Mutating a nanobody against a peptidase A2 domain protein

The target is the Peptidase A2 domain-containing protein from a Chloroflexota bacterium.

Target sequence: MAIVGYYKDDAPPAPYVYGEVYLPDLRLHGDIEFLVDTGADATSLMPDDMALIGVDISRIGRRYQKVDGVGGEARYKRTKAVLRFQDHDAFGHFQEFEIDIHLMAGREGQQLPSLLGRDILNECECTLDGVREGVALRRLTAGG

Starting nanobody, numbered sequentially along its chain: EVQLVESGGGLVQAGGSLRLSCVASGIDLDKGITAWYRQPPGNERDWVATIGLWSINYADSVKGRFTVSRDNAKNTLYLQMNSLEPEDTATYYCWDRYDNIWGQGTLVTVSS

Here is the predicted structure of the unmutated complex.
Amino acid sequence: MAIVGYYKDDAPPAPYVYGEVYLPDLRLHGDIEFLVDTGADATSLMPDDMALIGVDISRIGRRYQKVDGVGGEARYKRTKAVLRFQDHDAFGHFQEFEIDIHLMAGREGQQLPSLLGRDILNECECTLDGVREGVALRRLTAGG
Amino acid sequence: EVQLVESGGGLVQAGGSLRLSCVASGIDLDKGITAWYRQPPGNERDWVATIGLWSINYADSVKGRFTVSRDNAKNTLYLQMNSLEPEDTATYYCWDRYDNIWGQGTLVTVSS
Repeated sequence: MAIVGYYKDDAPPAPYVYGEVYLPDLRLHGDIEFLVDTGADATSLMPDDMALIGVDISRIGRRYQKVDGVGGEARYKRTKAVLRFQDHDAFGHFQEFEIDIHLMAGREGQQLPSLLGRDILNECECTLDGVREGVALRRLTAGG
Repeated sequence: EVQLVESGGGLVQAGGSLRLSCVASGIDLDKGITAWYRQPPGNERDWVATIGLWSINYADSVKGRFTVSRDNAKNTLYLQMNSLEPEDTATYYCWDRYDNIWGQGTLVTVSS
């Protein structure tokens, strides 16, 4: 099983994976391009990506939590999520991850990428090849 | 070079329909996330609809009236707008997530 990504011509180039996020408590789902970020404790959606799938964080009735991070203090809300990625080795198969996703507070228009964090990455053997611009996440089965 | 070119805007009476087109060059629209936005006169740019590989999303204000689609052979994104209201008056833009590229926009004016 392999989730296959790609490098984008960010400055500097950066590794991404394409997936679908289901937010069952909000009855929403959508396609998201995630930056693979081993520095992130948790997977997060950024304001521009939330807008593209119709998430309005101000209407979620949970309190904000704080995280120390890039750009000073950041605030977020948590919600249940199922992340779904195509299995590149098997046509018609998908890999699903059940997590509490962080919905990040902030302004739209910053074009900050949503992050795939260690809550997902720690389940995978990760290949980030900046020379060949290859990205692969191979899910490892516990007990297997 | 990546380019997005919108067309199909114009003046229409309330209750009418228009179909907007966005022709892309330098990218394949059917391999990523693309969207329609609109900017009403004197206002901020608002999200309208998103189409990705597996999902399509609409703003609440346009659900049931607008339909986004793609034609892979023509590399063209469409927005079918039905039951138009004066509040739909705006410049409509297509946008590509991968390269963060905007089209020039096409003006839609809905008269009452």

Nothing here is measured: all structures and effects on binding are computed predictions.

What does T50L/N100D do to the starting design? In the binder's CDR2, T50 rests against target L52 and hydrogen-bonds to its backbone, while N100 in CDR3 touches target Q111.

Result: The candidate is predicted to bind far more weakly and has no reliable bound structure. Leucine lacks threonine's hydroxyl, so a lost hydrogen bond may contribute.

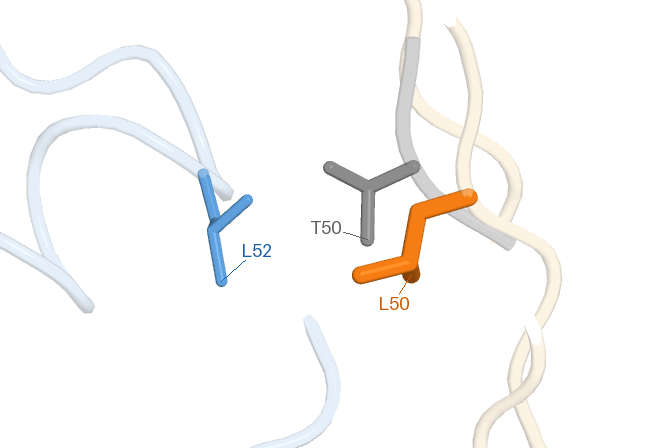
T50L beside target L52, with the old side chain gray, the new one orange and the target blue. Dashes in these pictures mark polar contacts in a single prediction; the text goes by what most predictions agree on, which may be fewer bonds.

How about G32L/A35I/L53S? In CDR1, G32 and A35 only graze target Y18 and L52, respectively. CDR2's L53 leans on target Y18 and makes backbone hydrogen bonds to target Y18 and D31.

Result: The calculation strongly disfavors it and cannot place it with confidence. Enlarging small residues may crowd the interface, while serine offers an aromatic ring little nonpolar surface.

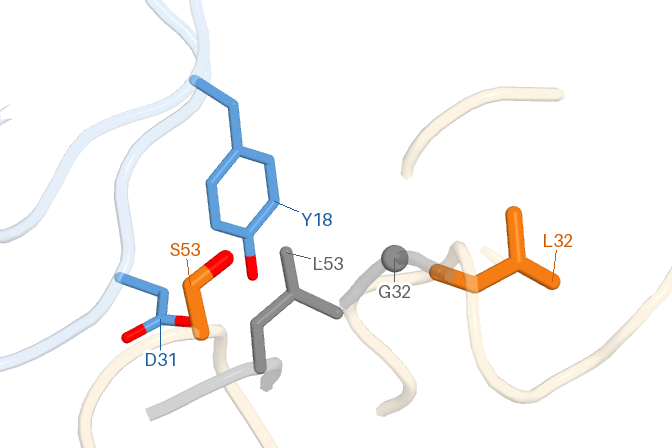
L53S and G32L overlaid on the earlier pose, near target Y18 and D31.

What happens with G52K/N57F, both in CDR2? Binder G52 brushes target Y18 and D31. Binder N57 hydrogen-bonds to the backbone of target H29 and touches target I53.

Result: A much weaker binder is expected, with no dependable pose. Phenylalanine cannot supply asparagine's side-chain hydrogen bond, and lysine may not fit where glycine sits.

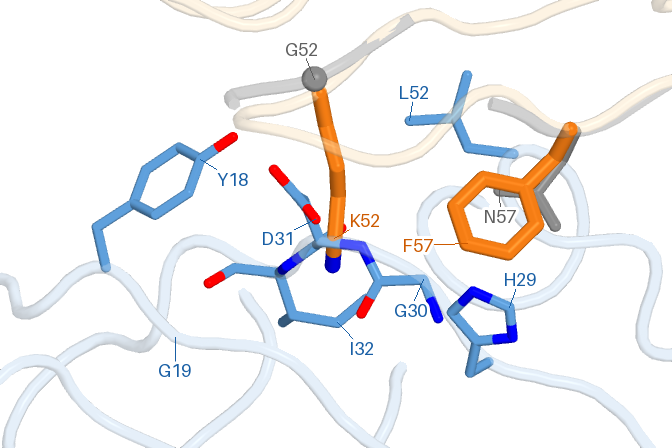
N57F and G52K overlaid on the earlier pose, near target Y18, H29 and D31.

Suppose the charges shift, through T50D/S55R/R97Q? Binder T50 holds target L52, and CDR2's S55 touches target G30 and hydrogen-bonds to target D31. CDR3's R97 forms a salt bridge with target D49 but lies near the positive target K8.

Result: These mutations are expected to reduce affinity sharply. No trustworthy complex emerges, though aspartate would plausibly be a poor neighbor for the nonpolar target L52.

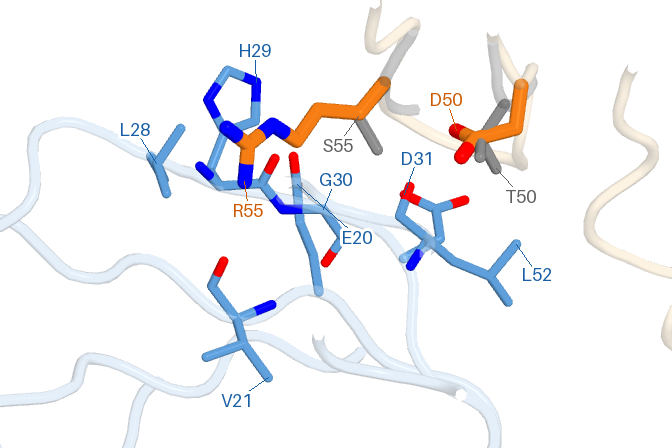
S55R and T50D overlaid on the earlier pose, near target E20, D31 and L52.

How does I33F/R97F/Y98L fare? CDR1's I33 nestles against target Y18, D31 and I32. In CDR3, R97 pairs with target D49, and Y98 lies against target Y6 and K8, its backbone hydrogen-bonded to the latter.

Result: Predicted binding is far weaker, and the pose is uncertain. A ring may be too bulky at position 33, but its effect cannot be separated from the others.

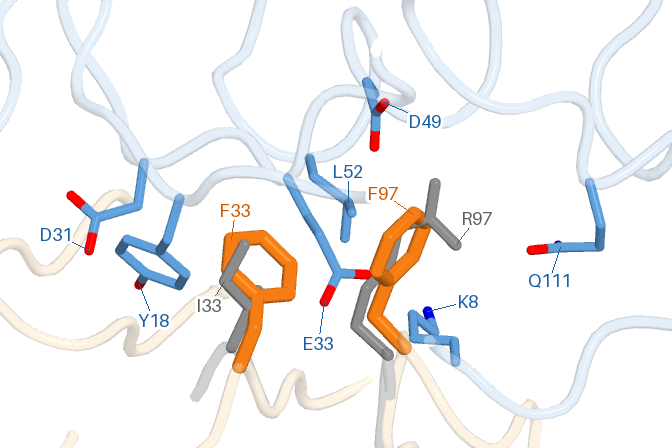
R97F and I33F overlaid on the earlier pose, near target K8, Y18 and D49.

And T50M/R97F/N100H? The original binder residues contact target L52, D49 and Q111, respectively.

Result: This candidate is heavily disfavored by the calculation, so the starting design remains the current lead. There are no reliable contacts to inspect, but methionine, like leucine and aspartate, removes the hydroxyl at position 50, a possible shared cause.

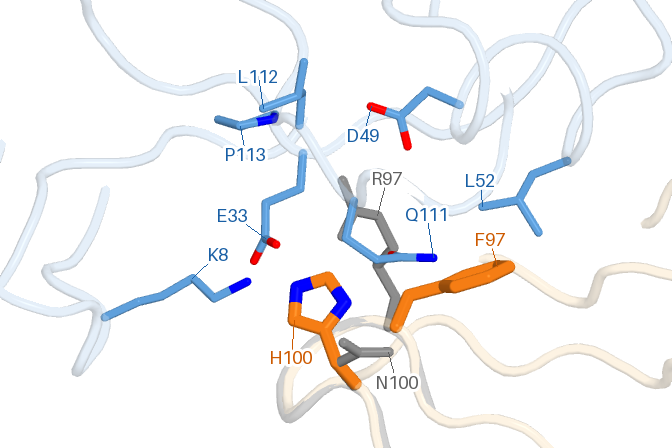
R97F and N100H overlaid on the earlier pose, near target D49, L52 and Q111.

What would you expect from D30S/Y98H? CDR1's D30 has no lasting contact with the target, and binder Y98 lies against target Y6 and K8.

Result: It is expected to be a stronger binder and becomes the current lead, carrying both mutations forward. Binder H98 keeps tyrosine's packing and backbone hydrogen bond, S30 stays unengaged, and L53 loses its backbone bond to target Y18. These contacts do not explain the gain.

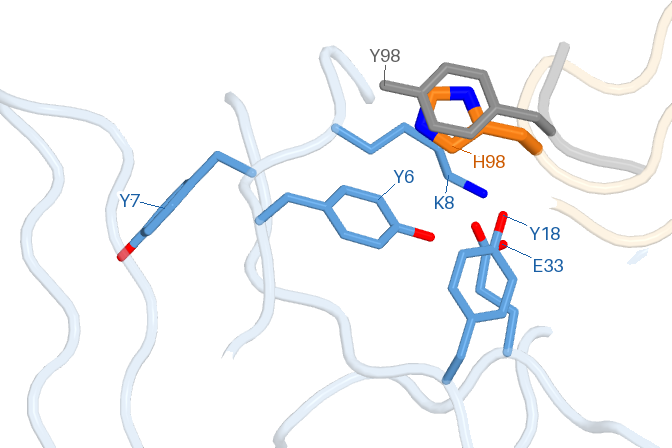
Y98H among target Y6, K8 and E33.

Where does I33P/L53F/H98F take this lead? Binder I33 touches target Y18, D31 and I32, binder L53 meets target Y18 and D31, and binder H98 meets target Y6 and K8.

Result: It is predicted to bind much more weakly. F53 keeps leucine's contacts, but P33 loses target I32 and F98 stops packing against target K8, though its backbone bond survives. Binder S55 trades a hydrogen bond with target E20 for contacts with target H29 and the D31 backbone. Thinner packing may be responsible.

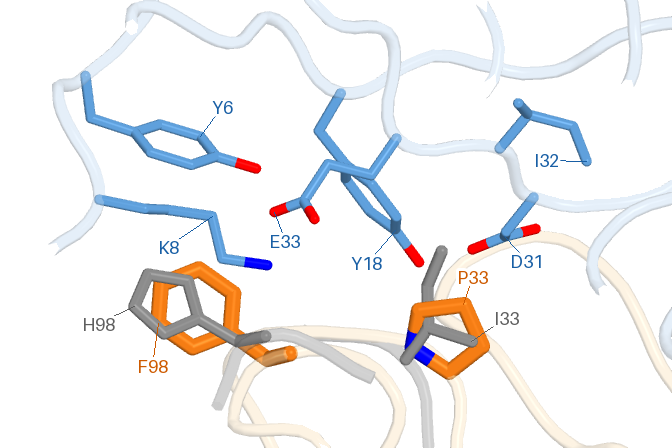
H98F and I33P with target Y6, K8, Y18 and I32.

Does D28E/D99N make a difference? Neither D28 in CDR1 nor D99 in CDR3 touches the target consistently.

Result: Predicted affinity is about the same, and the current lead stays. The new residues also make no regular contact, which probably explains the tolerance. Binder H98 gains a hydrogen bond to target E33, without evident benefit.

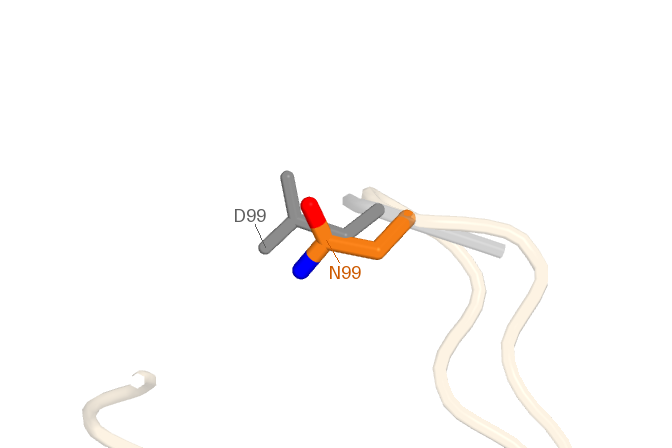
D99N, with no target residue near enough to draw.

What if CDR2 takes on opposite charges, with L53D/S55R? Binder L53 leans on target Y18, while binder S55 touches target G30 and hydrogen-bonds to target E20 and D31.

Result: The pair is expected to reduce affinity. R55 forms a salt bridge with target E20, D53 regains the backbone bond to target Y18, and binder H98 bonds to target E33. However, D53 sits near target D31 and R55 near target R84, so repulsion between like charges may outweigh those gains.

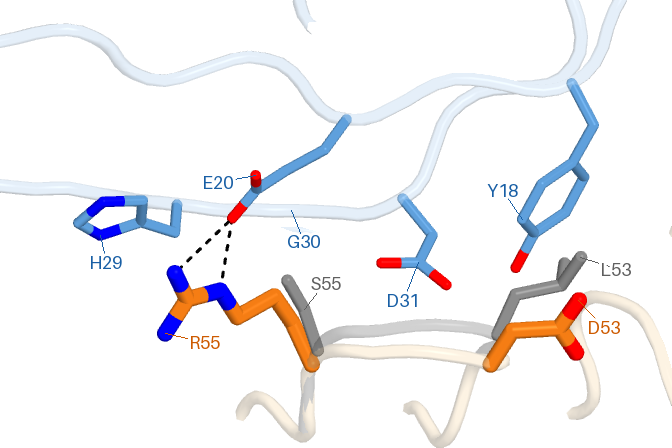
S55R and L53D with target Y18, E20 and D31.

How does the same loop respond to G52H/L53N? Binder G52 just reaches target D31, and binder L53 contacts target Y18 and D31.

Result: The calculation strongly disfavors the candidate and finds no convincing pose. As with lysine earlier, position 52 may lack room for a large side chain, although neither mutation is tested alone.

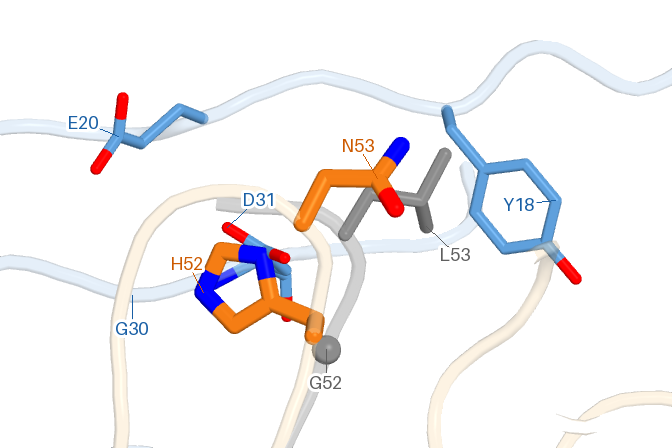
L53N and G52H overlaid on the earlier pose, near target Y18 and D31.

What follows from W54F/S55A/R97V? CDR2's W54 covers target Y18, G19, E20, D31 and F94. Binder S55 hydrogen-bonds to target E20 and D31, and binder R97 bridges to target D49 while lying near target K8.

Result: The candidate is predicted to bind more tightly and becomes the current lead. F54 covers much the same patch, losing target G19 and adding Q86. A55 fits against target H29 and G30, and both new residues keep their backbone bonds to target D31. V97 now meets target L52.

Elsewhere, binder L53 recovers its bond to target Y18, binder H98 packs and hydrogen-bonds with target E33, and binder N100 stops packing against target Q111. Nonpolar contact and relief from repulsion by target K8 may repay the lost salt bridge, but no single mutation can take the credit.

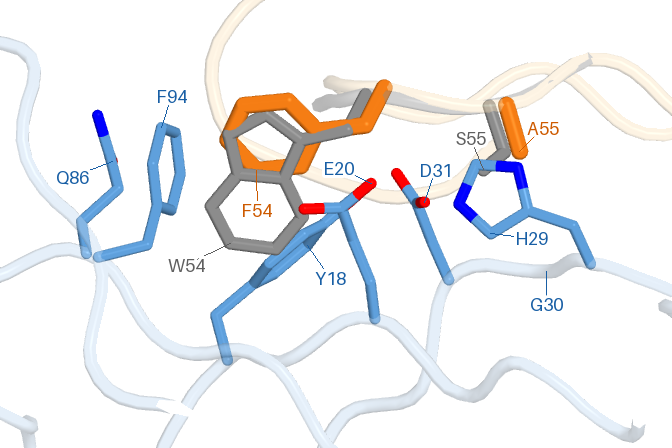
W54F and S55A with target Y18, E20, H29, D31 and F94.

What of F54M/N57I/H98Q? Binder F54 covers the patch around target Y18 and F94, binder N57 bonds to the backbone of target H29, and binder H98 engages target Y6, K8 and E33.

Result: A far weaker binder is expected, and its placement is unresolved. Losing the flat rings and asparagine's hydrogen bond could loosen several parts of the interface together.

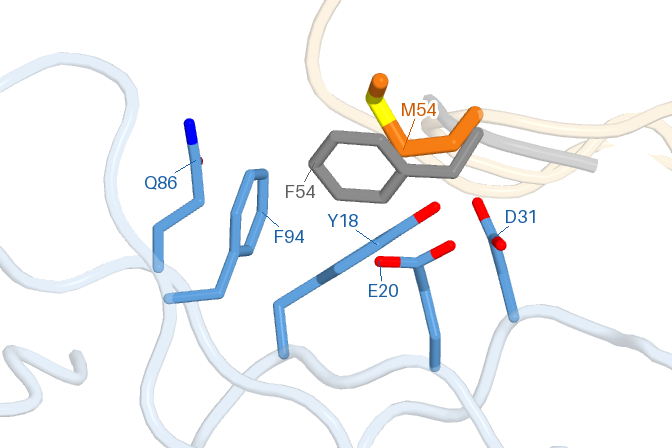
F54M overlaid on the earlier pose, near target Y18, Q86 and F94.

Which way does G32K/I33V/T50S go? Binder G32 skims target Y18, binder I33 sits against target Y18, D31 and I32, and binder T50 holds target L52.

Result: It is expected to reduce affinity greatly, leaving no credible pose. Serine keeps a hydroxyl, so that group does not guarantee the fit. The trimmed side chains may pack less well, or lysine may intrude.

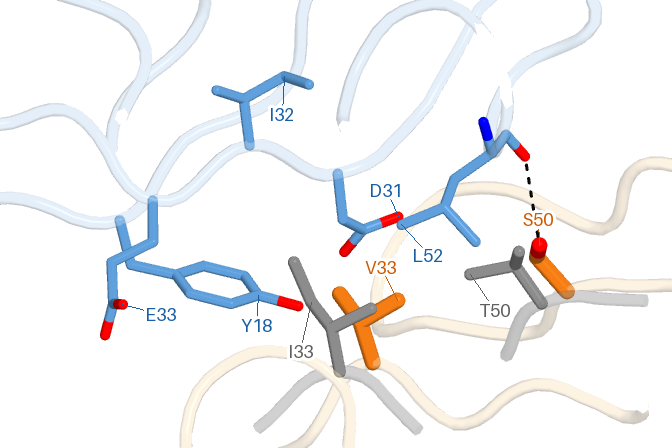
I33V and T50S with target Y18, I32 and L52.

What do the leucines of I33L/A55L bring? Binder I33 touches target Y18, D31 and I32, and binder A55 lies against target H29 and G30.

Result: The candidate is predicted to bind far more weakly. L55 keeps alanine's contacts without adding any, L33 loses target I32, and binder F54 loses target F94. Isoleucine's branching may matter, or the bulk at position 55 may displace its neighbor.

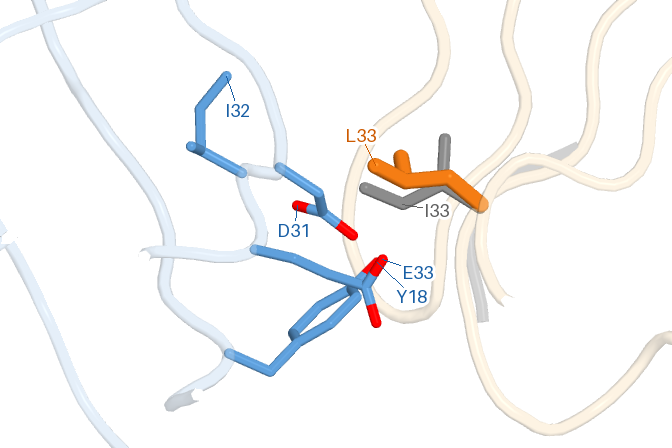
I33L with target Y18, D31 and I32.

The best design overall carries D30S/W54F/S55A/R97V/Y98H. It has a confidently modelled interface and is expected to be a much stronger binder than the starting nanobody.

Final sequence: EVQLVESGGGLVQAGGSLRLSCVASGIDLSKGITAWYRQPPGNERDWVATIGLFAINYADSVKGRFTVSRDNAKNTLYLQMNSLEPEDTATYYCWDVHDNIWGQGTLVTVSS

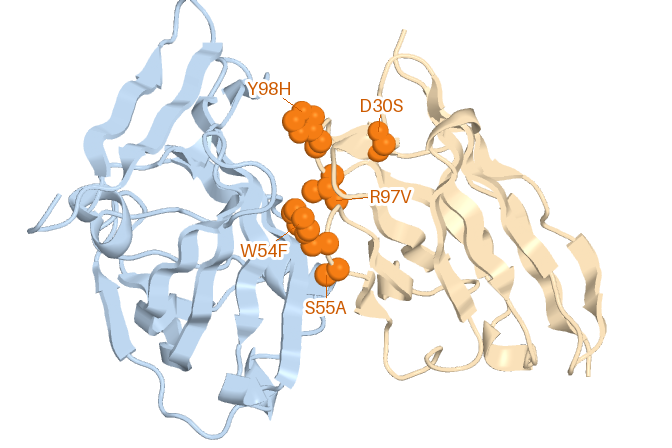
The final complex, with the target pale blue, the binder pale orange and the mutated side chains as orange spheres.

So what does this target want? The predictions favor a CDR2 whose backbone at positions 53 to 55 hydrogen-bonds to target D31, with leucine at 53 against target Y18, an aromatic ring at 54 reaching target F94, and a small residue at 55. Binder N57 adds a bond to the backbone of target H29, and binder I33 reaches target I32.

On the target's helix, L52 gathers the binder's framework Y37 and W47, CDR3's W95 and V97, and T50, which offers both packing and a hydrogen bond. Histidine at binder position 98 suits target Y6, K8 and E33, while binder N100 hydrogen-bonds to target Q111.

The predictions disfavor candidates that enlarge binder G32 or G52, replace binder I33, T50 or N57, or put charges beside like charges on the target. Since every candidate combines mutations, these preferences for individual positions remain inferences.